Mutating a helical minibinder against a bacterial endonuclease

The site on this bacterial endonuclease posed a problem of mixed chemistry. Its largely helical surface was rich in arginine and lysine, with glutamates, tyrosines and a few nonpolar side chains among them. Long basic side chains offer both a charged tip and a hydrocarbon stem, so a binder can meet them with an opposite charge or with nonpolar packing.

Target sequence: MKPWYVYILRCADDTLYTGITNDLEMRLRTHAEGRGAKYTRGRLPVELLYREQATSRGEATRREMAIKRLPRQGKLALVGGQGG

Starting sequence of the 93-residue minibinder: SKAEIEEEVEAVLSYAGKVFDKAEKIKDDEEQVKFIVKKISKKLKKTKSPEVRKLVKEAMKEYISSPGDEDPDDENYKRKKLIIKAHKKVLKQ

Here is the predicted structure of the unmutated complex.
Amino acid sequence: MKPWYVYILRCADDTLYTGITNDLEMRLRTHAEGRGAKYTRGRLPVELLYREQATSRGEATRREMAIKRLPRQGKLALVGGQGG
Amino acid sequence: SKAEIEEEVEAVLSYAGKVFDKAEKIKDDEEQVKFIVKKISKKLKKTKSPEVRKLVKEAMKEYISSPGDEDPDDENYKRKKLIIKAHKKVLKQ
């Protein structure tokens, strides 16, 4: 089974986009090539700021919902916490 | 307390994630939606705190309104549409 990921992109207008996928490299390429979400297609280029692995699609969806509840500073705090 | 409210919100969202995983095993799309609506509506009715219920519903509304992937061949897109349909039905109750 492919792992699921929750990720945050920084868009060209400095807004944040949250998504989930079971193929992060392919999904990032899709966004970068302008074939992703309407939101990111109008705001290229995009930059991967954050990713976390989830054990299932449902867990990834839970995390997506939780992250989307956060204000911008809360989302950026996640980015700061992944450094290493 | 605020911390206790957020813990309970997270617990409800965690439950919802388990419901989504179980629903994925249901072959028929409309039965998947019905299963999700039933389980989440029941969980919200058992949630005693009005503030927790309000915050969970706001999370559902945010999920519905958030930008989505426009690639219809992406399985994640199709699953997200079913979950959004279920959330809309829960919010109407």
């Amino acid at each position: 089974m492919k792992p699921w990921y929750v990720y945050i992109l920084r868009c060209a207008d400095d807004t944040l986009y949250t998504g989930i996928t079971n193929d992060l490299e392919m999904r990032l390429r899709t966004h970068a090539e302008g074939r992703g979400a309407k939101y990111t297609r109008g705001r290229l280029p995009v930059e991967l700021l954050y990713r976390e692995q989830a054990t299932s699609r449902g867990e990834a969806t839970r995390r997506e919902m939780a992250i989307k509840r956060l204000p911008r500073q809360g989302k950026l705090a996640l980015v700061g916490g992944q450094g290493g | 307390s605020k911390a206790e409210i957020e813990e309970e919100v997270e617990a409800v969202l965690s439950y919802a994630g388990k419901v989504f995983d179980k629903a994925e095993k249901i072959k028929d799309d409309e039965e998947q939606v019905k299963f999700i609506v039933k389980k989440i509506s029941k969980k919200l009715k058992k949630t005693k705190s009005p503030e927790v219920r309000k915050l969970v519903k706001e999370a559902m509304k945010e999920y519905i309104s958030s930008p989505g992937d426009e690639d219809p061949d992406d399985e994640n897109y199709k699953r997200k549409k079913l979950i959004i349909k279920a959330h809309k039905k829960v919010l109407k109750q």

All structures and binding changes described here were computed, and none was observed in an experiment. Each design was made from, and compared with, the best sequence up to that point, called the parent sequence. Mutations always refer to the binder, and target residues are marked as such.

The first design, E10K, K22E, E62I and P67Y, was predicted to be highly unfavorable for binding. The charge reversal at binder position 10 removed a salt bridge to target R62, while position 22 had no stable contact before or after. The binder shifted, so that residue 62 left target K68 for target I20, T61, E64 and M65, and residue 67 left target Y17 and Y39 for target R57. A lysine facing an arginine was a plausible cause, though not an isolated one.

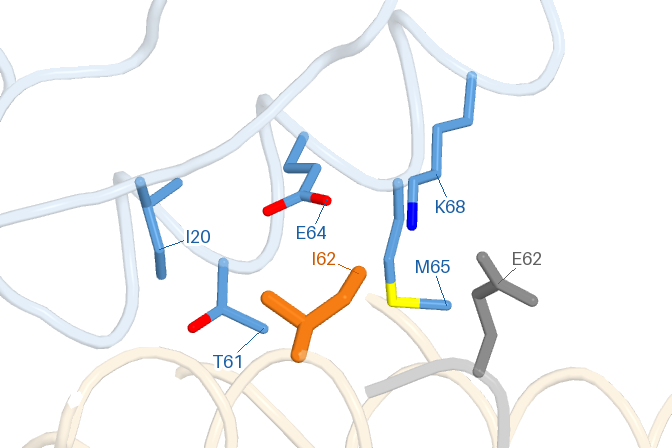
E62I near target I20, T61, E64, M65 and K68, with the old binder laid onto the new pose; the old side chain is gray, the new one orange and target residues blue. Throughout, dashed lines are the polar contacts of just the one model drawn; the text goes by what most predictions agree on, which may be fewer bonds.

On the next prediction, A59H with R79T would make binding much weaker. In helix 3, the binder's small A59 had rested against target R69, and histidine reached target M65 as well. Binder L13, F20 and E62 lost their packing on target A66, M65 and K68, respectively, suggesting that the ring crowded the interface. T79 stayed against target R57 without the former like-charge pairing, but any benefit was outweighed.

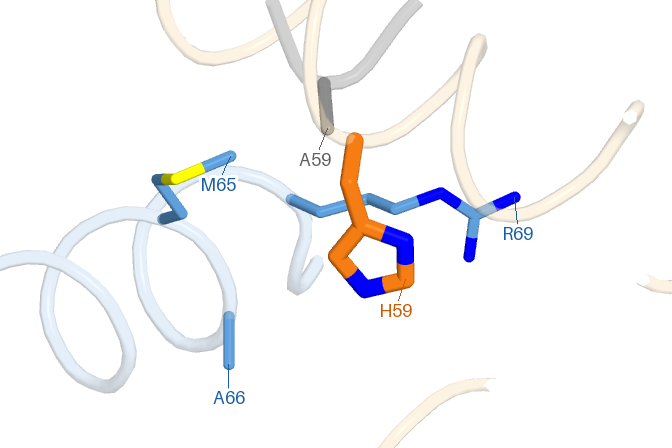
A59H beside target M65, A66 and R69.

The predicted effect of D74W with H87F on binding was positive. In a binder loop, tryptophan gave up the aspartate's salt bridge to target R27 but lay against both target T21 and R27. In helix 4, phenylalanine replaced histidine against target M65, a reasonable match for that nonpolar side chain. Either mutation could have supplied the gain, and both entered the parent sequence.

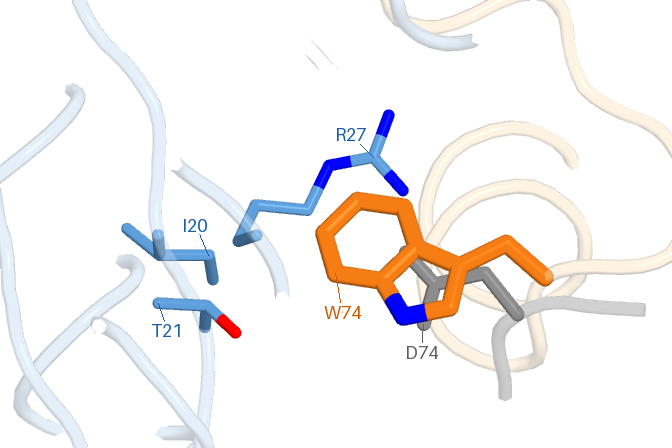
D74W with target I20, T21 and R27.

Modelled binding after P67Y, W74D, R79Y and I83Y was, tentatively, about unchanged. Binder D74 regained its salt bridge to target R27, and Y79 and Y83 lay against target R57 and T61, respectively. However, Y67 lost the proline's contacts with target Y17 and Y39, and binder D69 lost its own bridge to target R27. Gains and losses may have cancelled, and the parent sequence was kept.

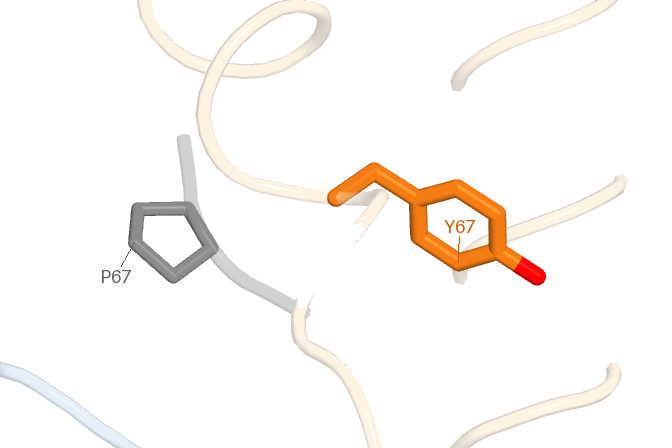
P67Y, with the old binder laid onto the new pose and no target residue close enough to draw.

The computed interaction between the target and the L55A, K80R variant was essentially unaffected. Binder residue 55 only grazed target R69 in either form. Arginine at position 80 lost the lysine's salt bridge to target E64 but also escaped the like charge of target K68, and new backbone hydrogen bonds formed elsewhere. Neither mutation was retained.

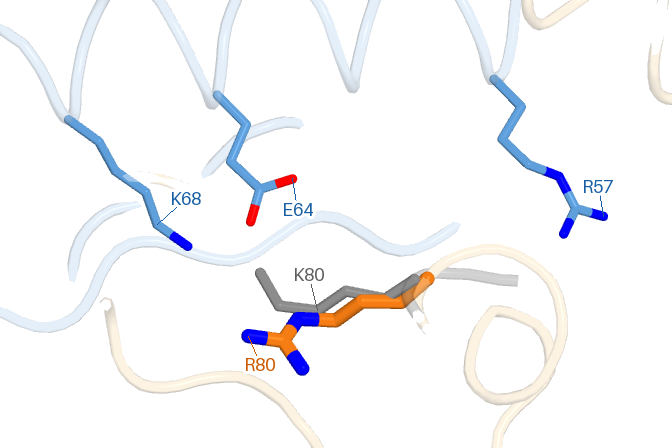
K80R with target R57, E64 and K68.

The pair E62I and G68D was predicted to be favorable for binding. Isoleucine kept the glutamate's packing against target K68, perhaps suiting the lysine's hydrocarbon stem. Binder D68, like the glycine, only skirted target Y17, A37 and K38, but its neighbor D69 gained a hydrogen bond to the backbone of target A37. These modest changes did not reveal which mutation mattered, and both joined the parent sequence.

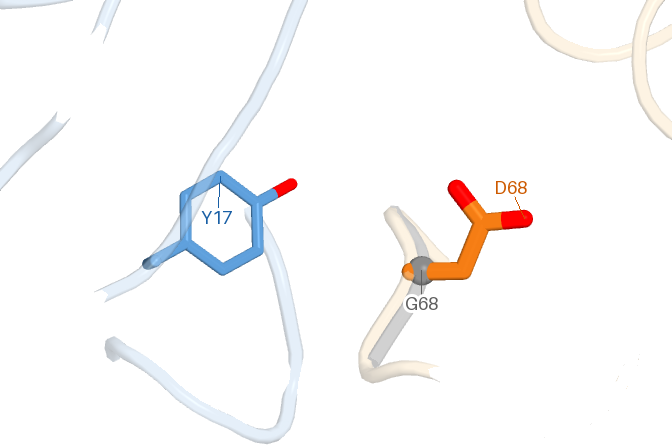
G68D near target Y17.

By prediction, D21P, E24I, L55M and E70Q together would make binding much weaker. The variant could not be placed reliably on the target, so its contacts were unknown. In the parent sequence, D21 had hydrogen-bonded to target S56 and the backbone of target G58, and E24 had paired with target R57. Neither replacement side chain could make those bonds, and proline may also have distorted helix 1.

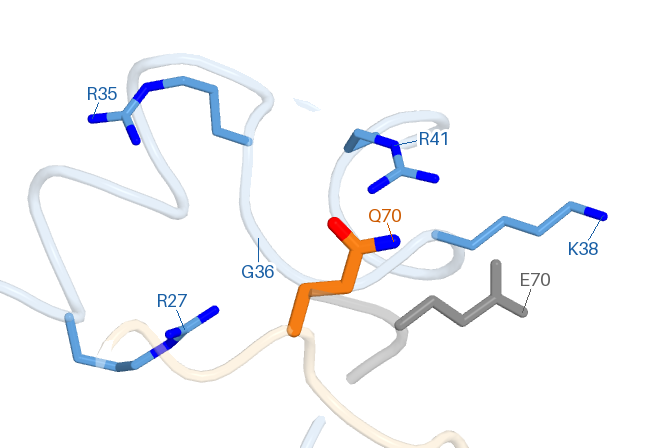
E70Q near target R27, R35, G36, K38 and R41, with the variant laid onto the earlier design's pose.

The computed effect of D21L, M60L, I62Y and R79I on binding was strongly negative. Leucine could not replace the aspartate's hydrogen bonds to target S56 and G58, and tyrosine made only glancing contact with target K68, where isoleucine had packed. Binder residue 60 stayed marginal, and I79 still lay against target R57. The losses at positions 21 and 62 seemed the likelier causes.

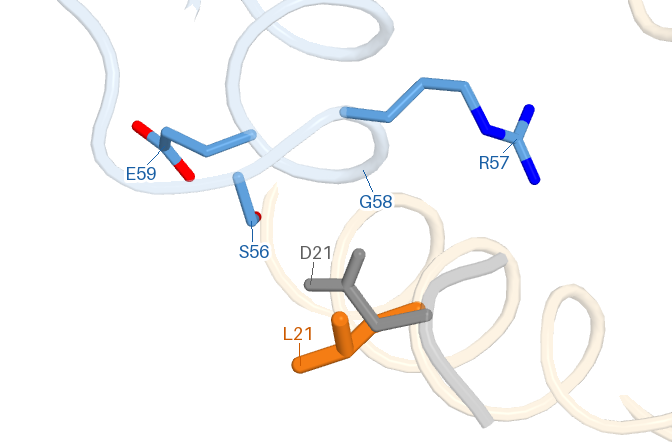
D21L with target S56, R57, G58 and E59.

After A59Q, M60F, Y63F and E70G, binding was provisionally predicted to fall sharply. Binder Q59 kept contact with target R69 and added a hydrogen bond to the backbone of target M65, while F63 covered target T61, E64 and M65 as tyrosine had. F60 made no lasting contact, and G70 lost the glutamate's packing on target K38. The contacts did not explain so large a drop.

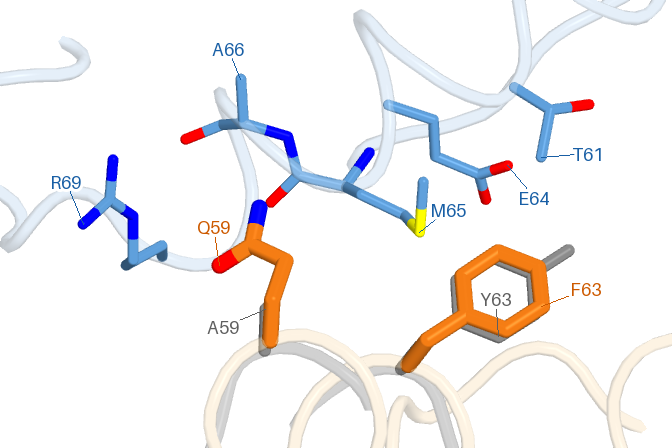
Y63F and A59Q with target T61, E64, M65, A66 and R69.

With A16M and I26L, the modelled interaction was largely unaffected. Methionine reached from helix 1 to target M65, which alanine had not, while binder loop residue 26 stayed out of contact. The added nonpolar packing brought no evident advantage, and the parent sequence stood.

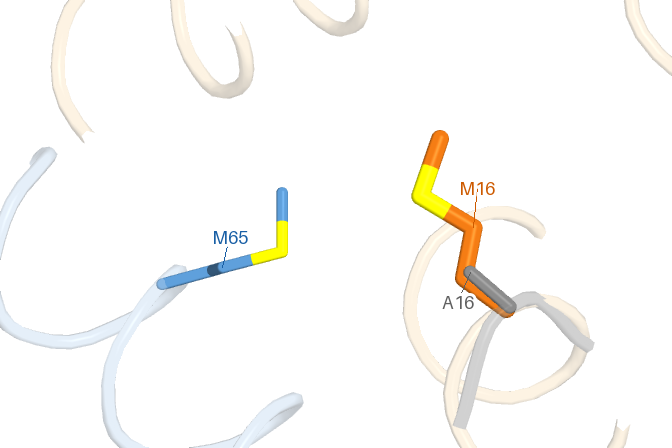
A16M beside target M65.

The design with S14D and D71P was computed to be unfavorable for binding. Binder D14 gained a salt bridge to target R62 but also came close to the like charge of target E59. Proline removed the bridge between binder D71 and target R27, and binder W74 lost its packing on that arginine. The new ion pair apparently did not cover these costs.

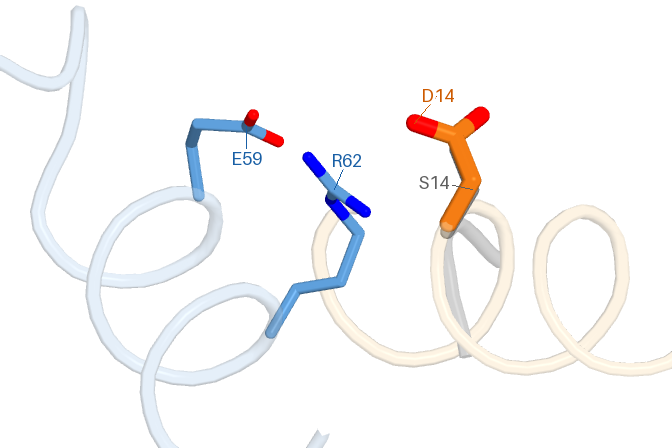
S14D with target E59 and R62.

As modelled, S14A with A59H would make binding weaker. Binder residue 14 remained at the fringe of target R62. Histidine again touched target M65 and R69, and that arginine exchanged its salt bridge with binder E6 for one with binder E58. This repeated setback with A59H suggested limited room there, although the mutation was never tested alone.

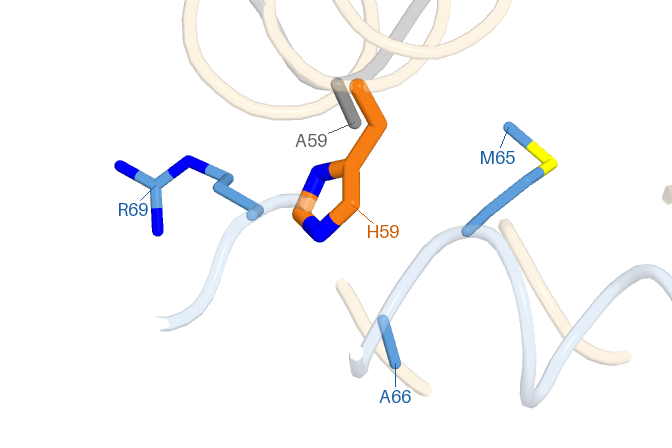
A59H with target M65, A66 and R69.

The expected effect of F20A with Y63F on binding was strongly negative. Alanine removed the ring that had rested on target T61, whereas F63 kept the tyrosine's contacts with target T61, E64 and M65. Lost packing at position 20 was the more visible explanation. However, both designs containing Y63F fared very poorly, so the missing hydroxyl could also have mattered.

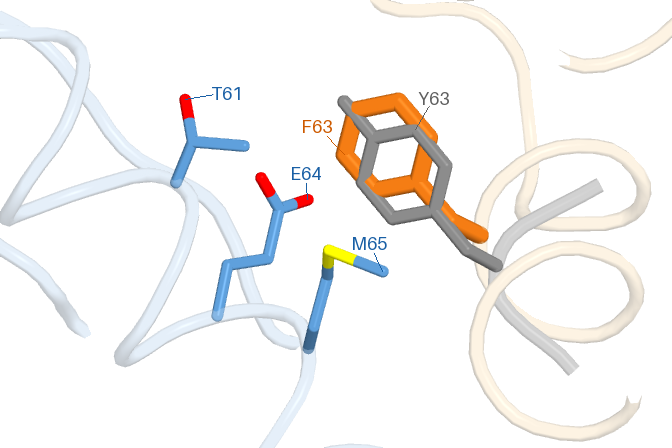
Y63F against target T61, E64 and M65.

Predicted binding after E10Y and I62L was, tentatively, reduced. In the parent sequence, E10 bridged target R62 and R69, but tyrosine merely lay against the first of these. Leucine at binder position 62 touched target R69 instead of target K68. Aromatic packing seemed a poor substitute for a carboxylate between two arginines.

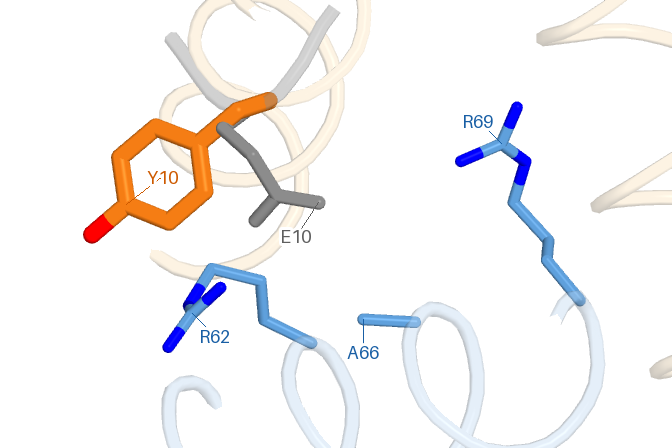
E10Y with target R62, A66 and R69.

The modelled interaction between the target and the E24S, E70R variant suffered. Serine lost the salt bridge to target R57. Binder R70 made a backbone hydrogen bond to target R27 but brought a positive charge close to target R41. Both mutations removed acids facing a basic surface, which probably contributed.

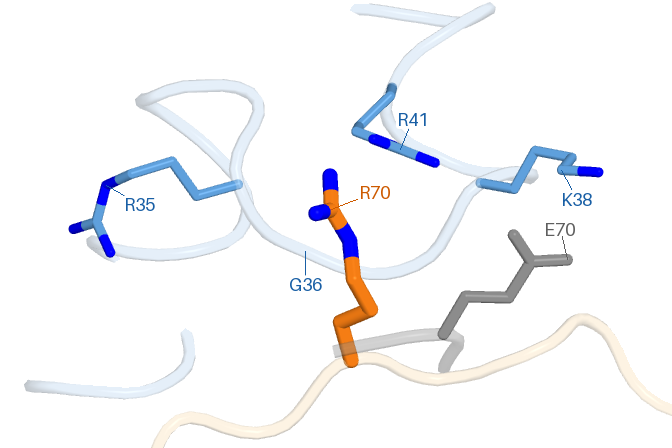
E70R near target R35, G36, K38 and R41.

The combination of V9T and E10F was predicted to be highly unfavorable for binding. Binder residue 9 hardly met target R69 in either form. Phenylalanine lay against target R62 but forfeited the salt bridges to target R62 and R69. Together with the lysine and tyrosine variants, this pointed to a need for negative charge at position 10.

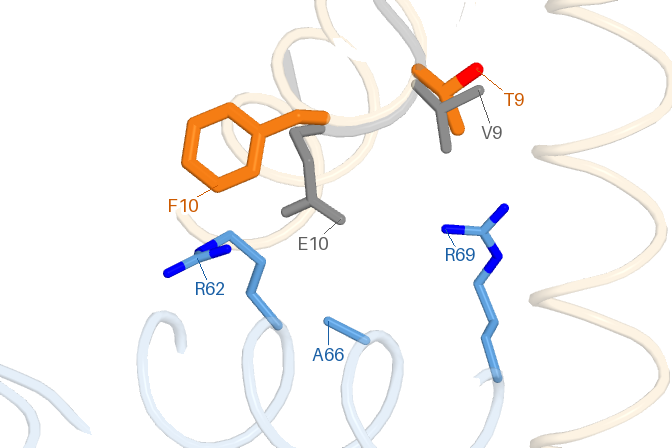
E10F and V9T with target R62, A66 and R69.

On the prediction for L55M with K80D, binding would be weaker. Binder residue 55 remained peripheral, while aspartate lost the lysine's salt bridge to target E64. Binder D69 also lost its bonds to target Y17, R27 and A37. Because the K80R design had lost the same bridge at no net cost, the acidic replacement or the disturbance around D69 may have mattered more.

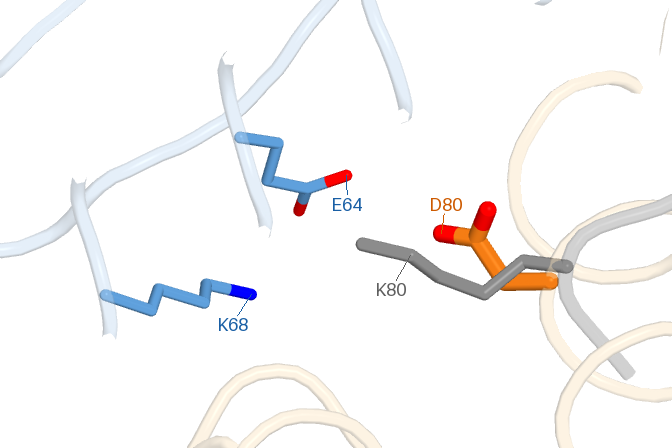
K80D with target E64 and K68.

The modelled effect of E70S with F87R on binding was strongly negative. Arginine lost the phenylalanine's packing on target M65, and the binder adopted a different pose, with residue 70 leaving target K38 to brush target T15 and R72. Placing a charge at a nonpolar contact may have unsettled the original arrangement.

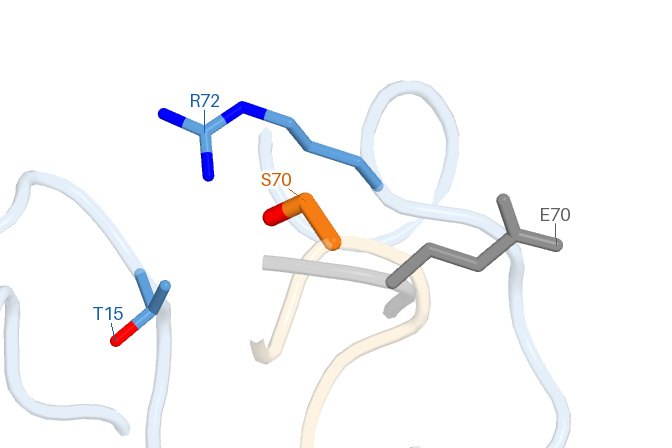
E70S near target T15 and R72, with the old binder laid onto the new pose.

Computed binding after P50K, P67L, W74D and R79Y was, tentatively, improved. Tyrosine removed a positive charge beside target R57, kept the packing there, and both touched and hydrogen-bonded to target T61. Binder D74 recovered its bridge to target R27, residue 50 stayed out of contact, and L67 let go of target Y17 and Y39. Binder D69 traded its earlier bonds for backbone-to-backbone hydrogen bonds with target K38 and Y39. W74D and R79Y had also appeared in a neutral design, without the hydrogen bond to target T61, so any benefit from them seemed to depend on context. All four mutations were kept.

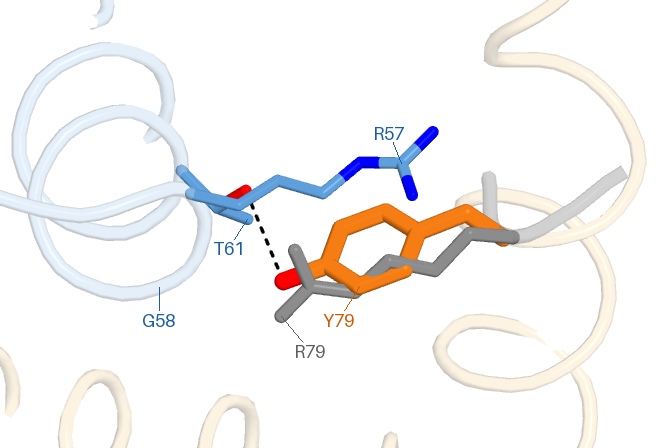
R79Y with target R57, G58 and T61.

This last design was the best overall, with a confidently modelled interface and much better predicted binding than the start. Position 74 had returned to aspartate, leaving P50K, E62I, P67L, G68D, R79Y and H87F as the net mutations.

Final sequence: SKAEIEEEVEAVLSYAGKVFDKAEKIKDDEEQVKFIVKKISKKLKKTKSKEVRKLVKEAMKIYISSLDDEDPDDENYKYKKLIIKAFKKVLKQ

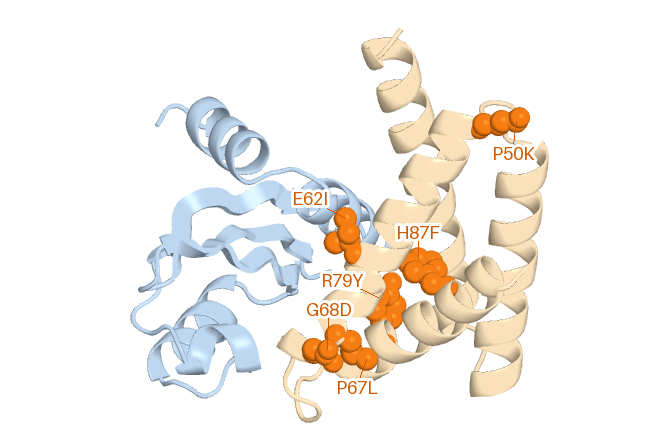
The whole final complex, with the target pale blue, the binder pale orange and side chains that differ from the start as orange spheres.

The predictions favored a binder with a nonpolar and aromatic center surrounded by acids, although mutations always came in groups and individual roles remained inferences. At the center, binder F20, Y63, Y79 and F87 covered the patch around target T61 and M65, and I62 lay against target K68 and R69. Around it, binder E6, E10, E24, D71 and D74 paired with target R69, R62, R57, R41 and R27, respectively, though position 74 also accepted tryptophan. Binder D21 supplied hydrogen bonds to target S56 and G58, N76 and the backbone of D69 bonded to the target's backbone, and K80 met target E64.

The predictions went against designs that removed the acids at binder positions 10, 21 or 24, enlarged A59, trimmed F20 or Y63, or placed aspartate at 80 or arginine at 70 or 87. Extra contacts alone were not enough. The favored changes kept the charge pairs of helix 1 while offering uncharged packing surfaces to the target's methionine and its long basic side chains.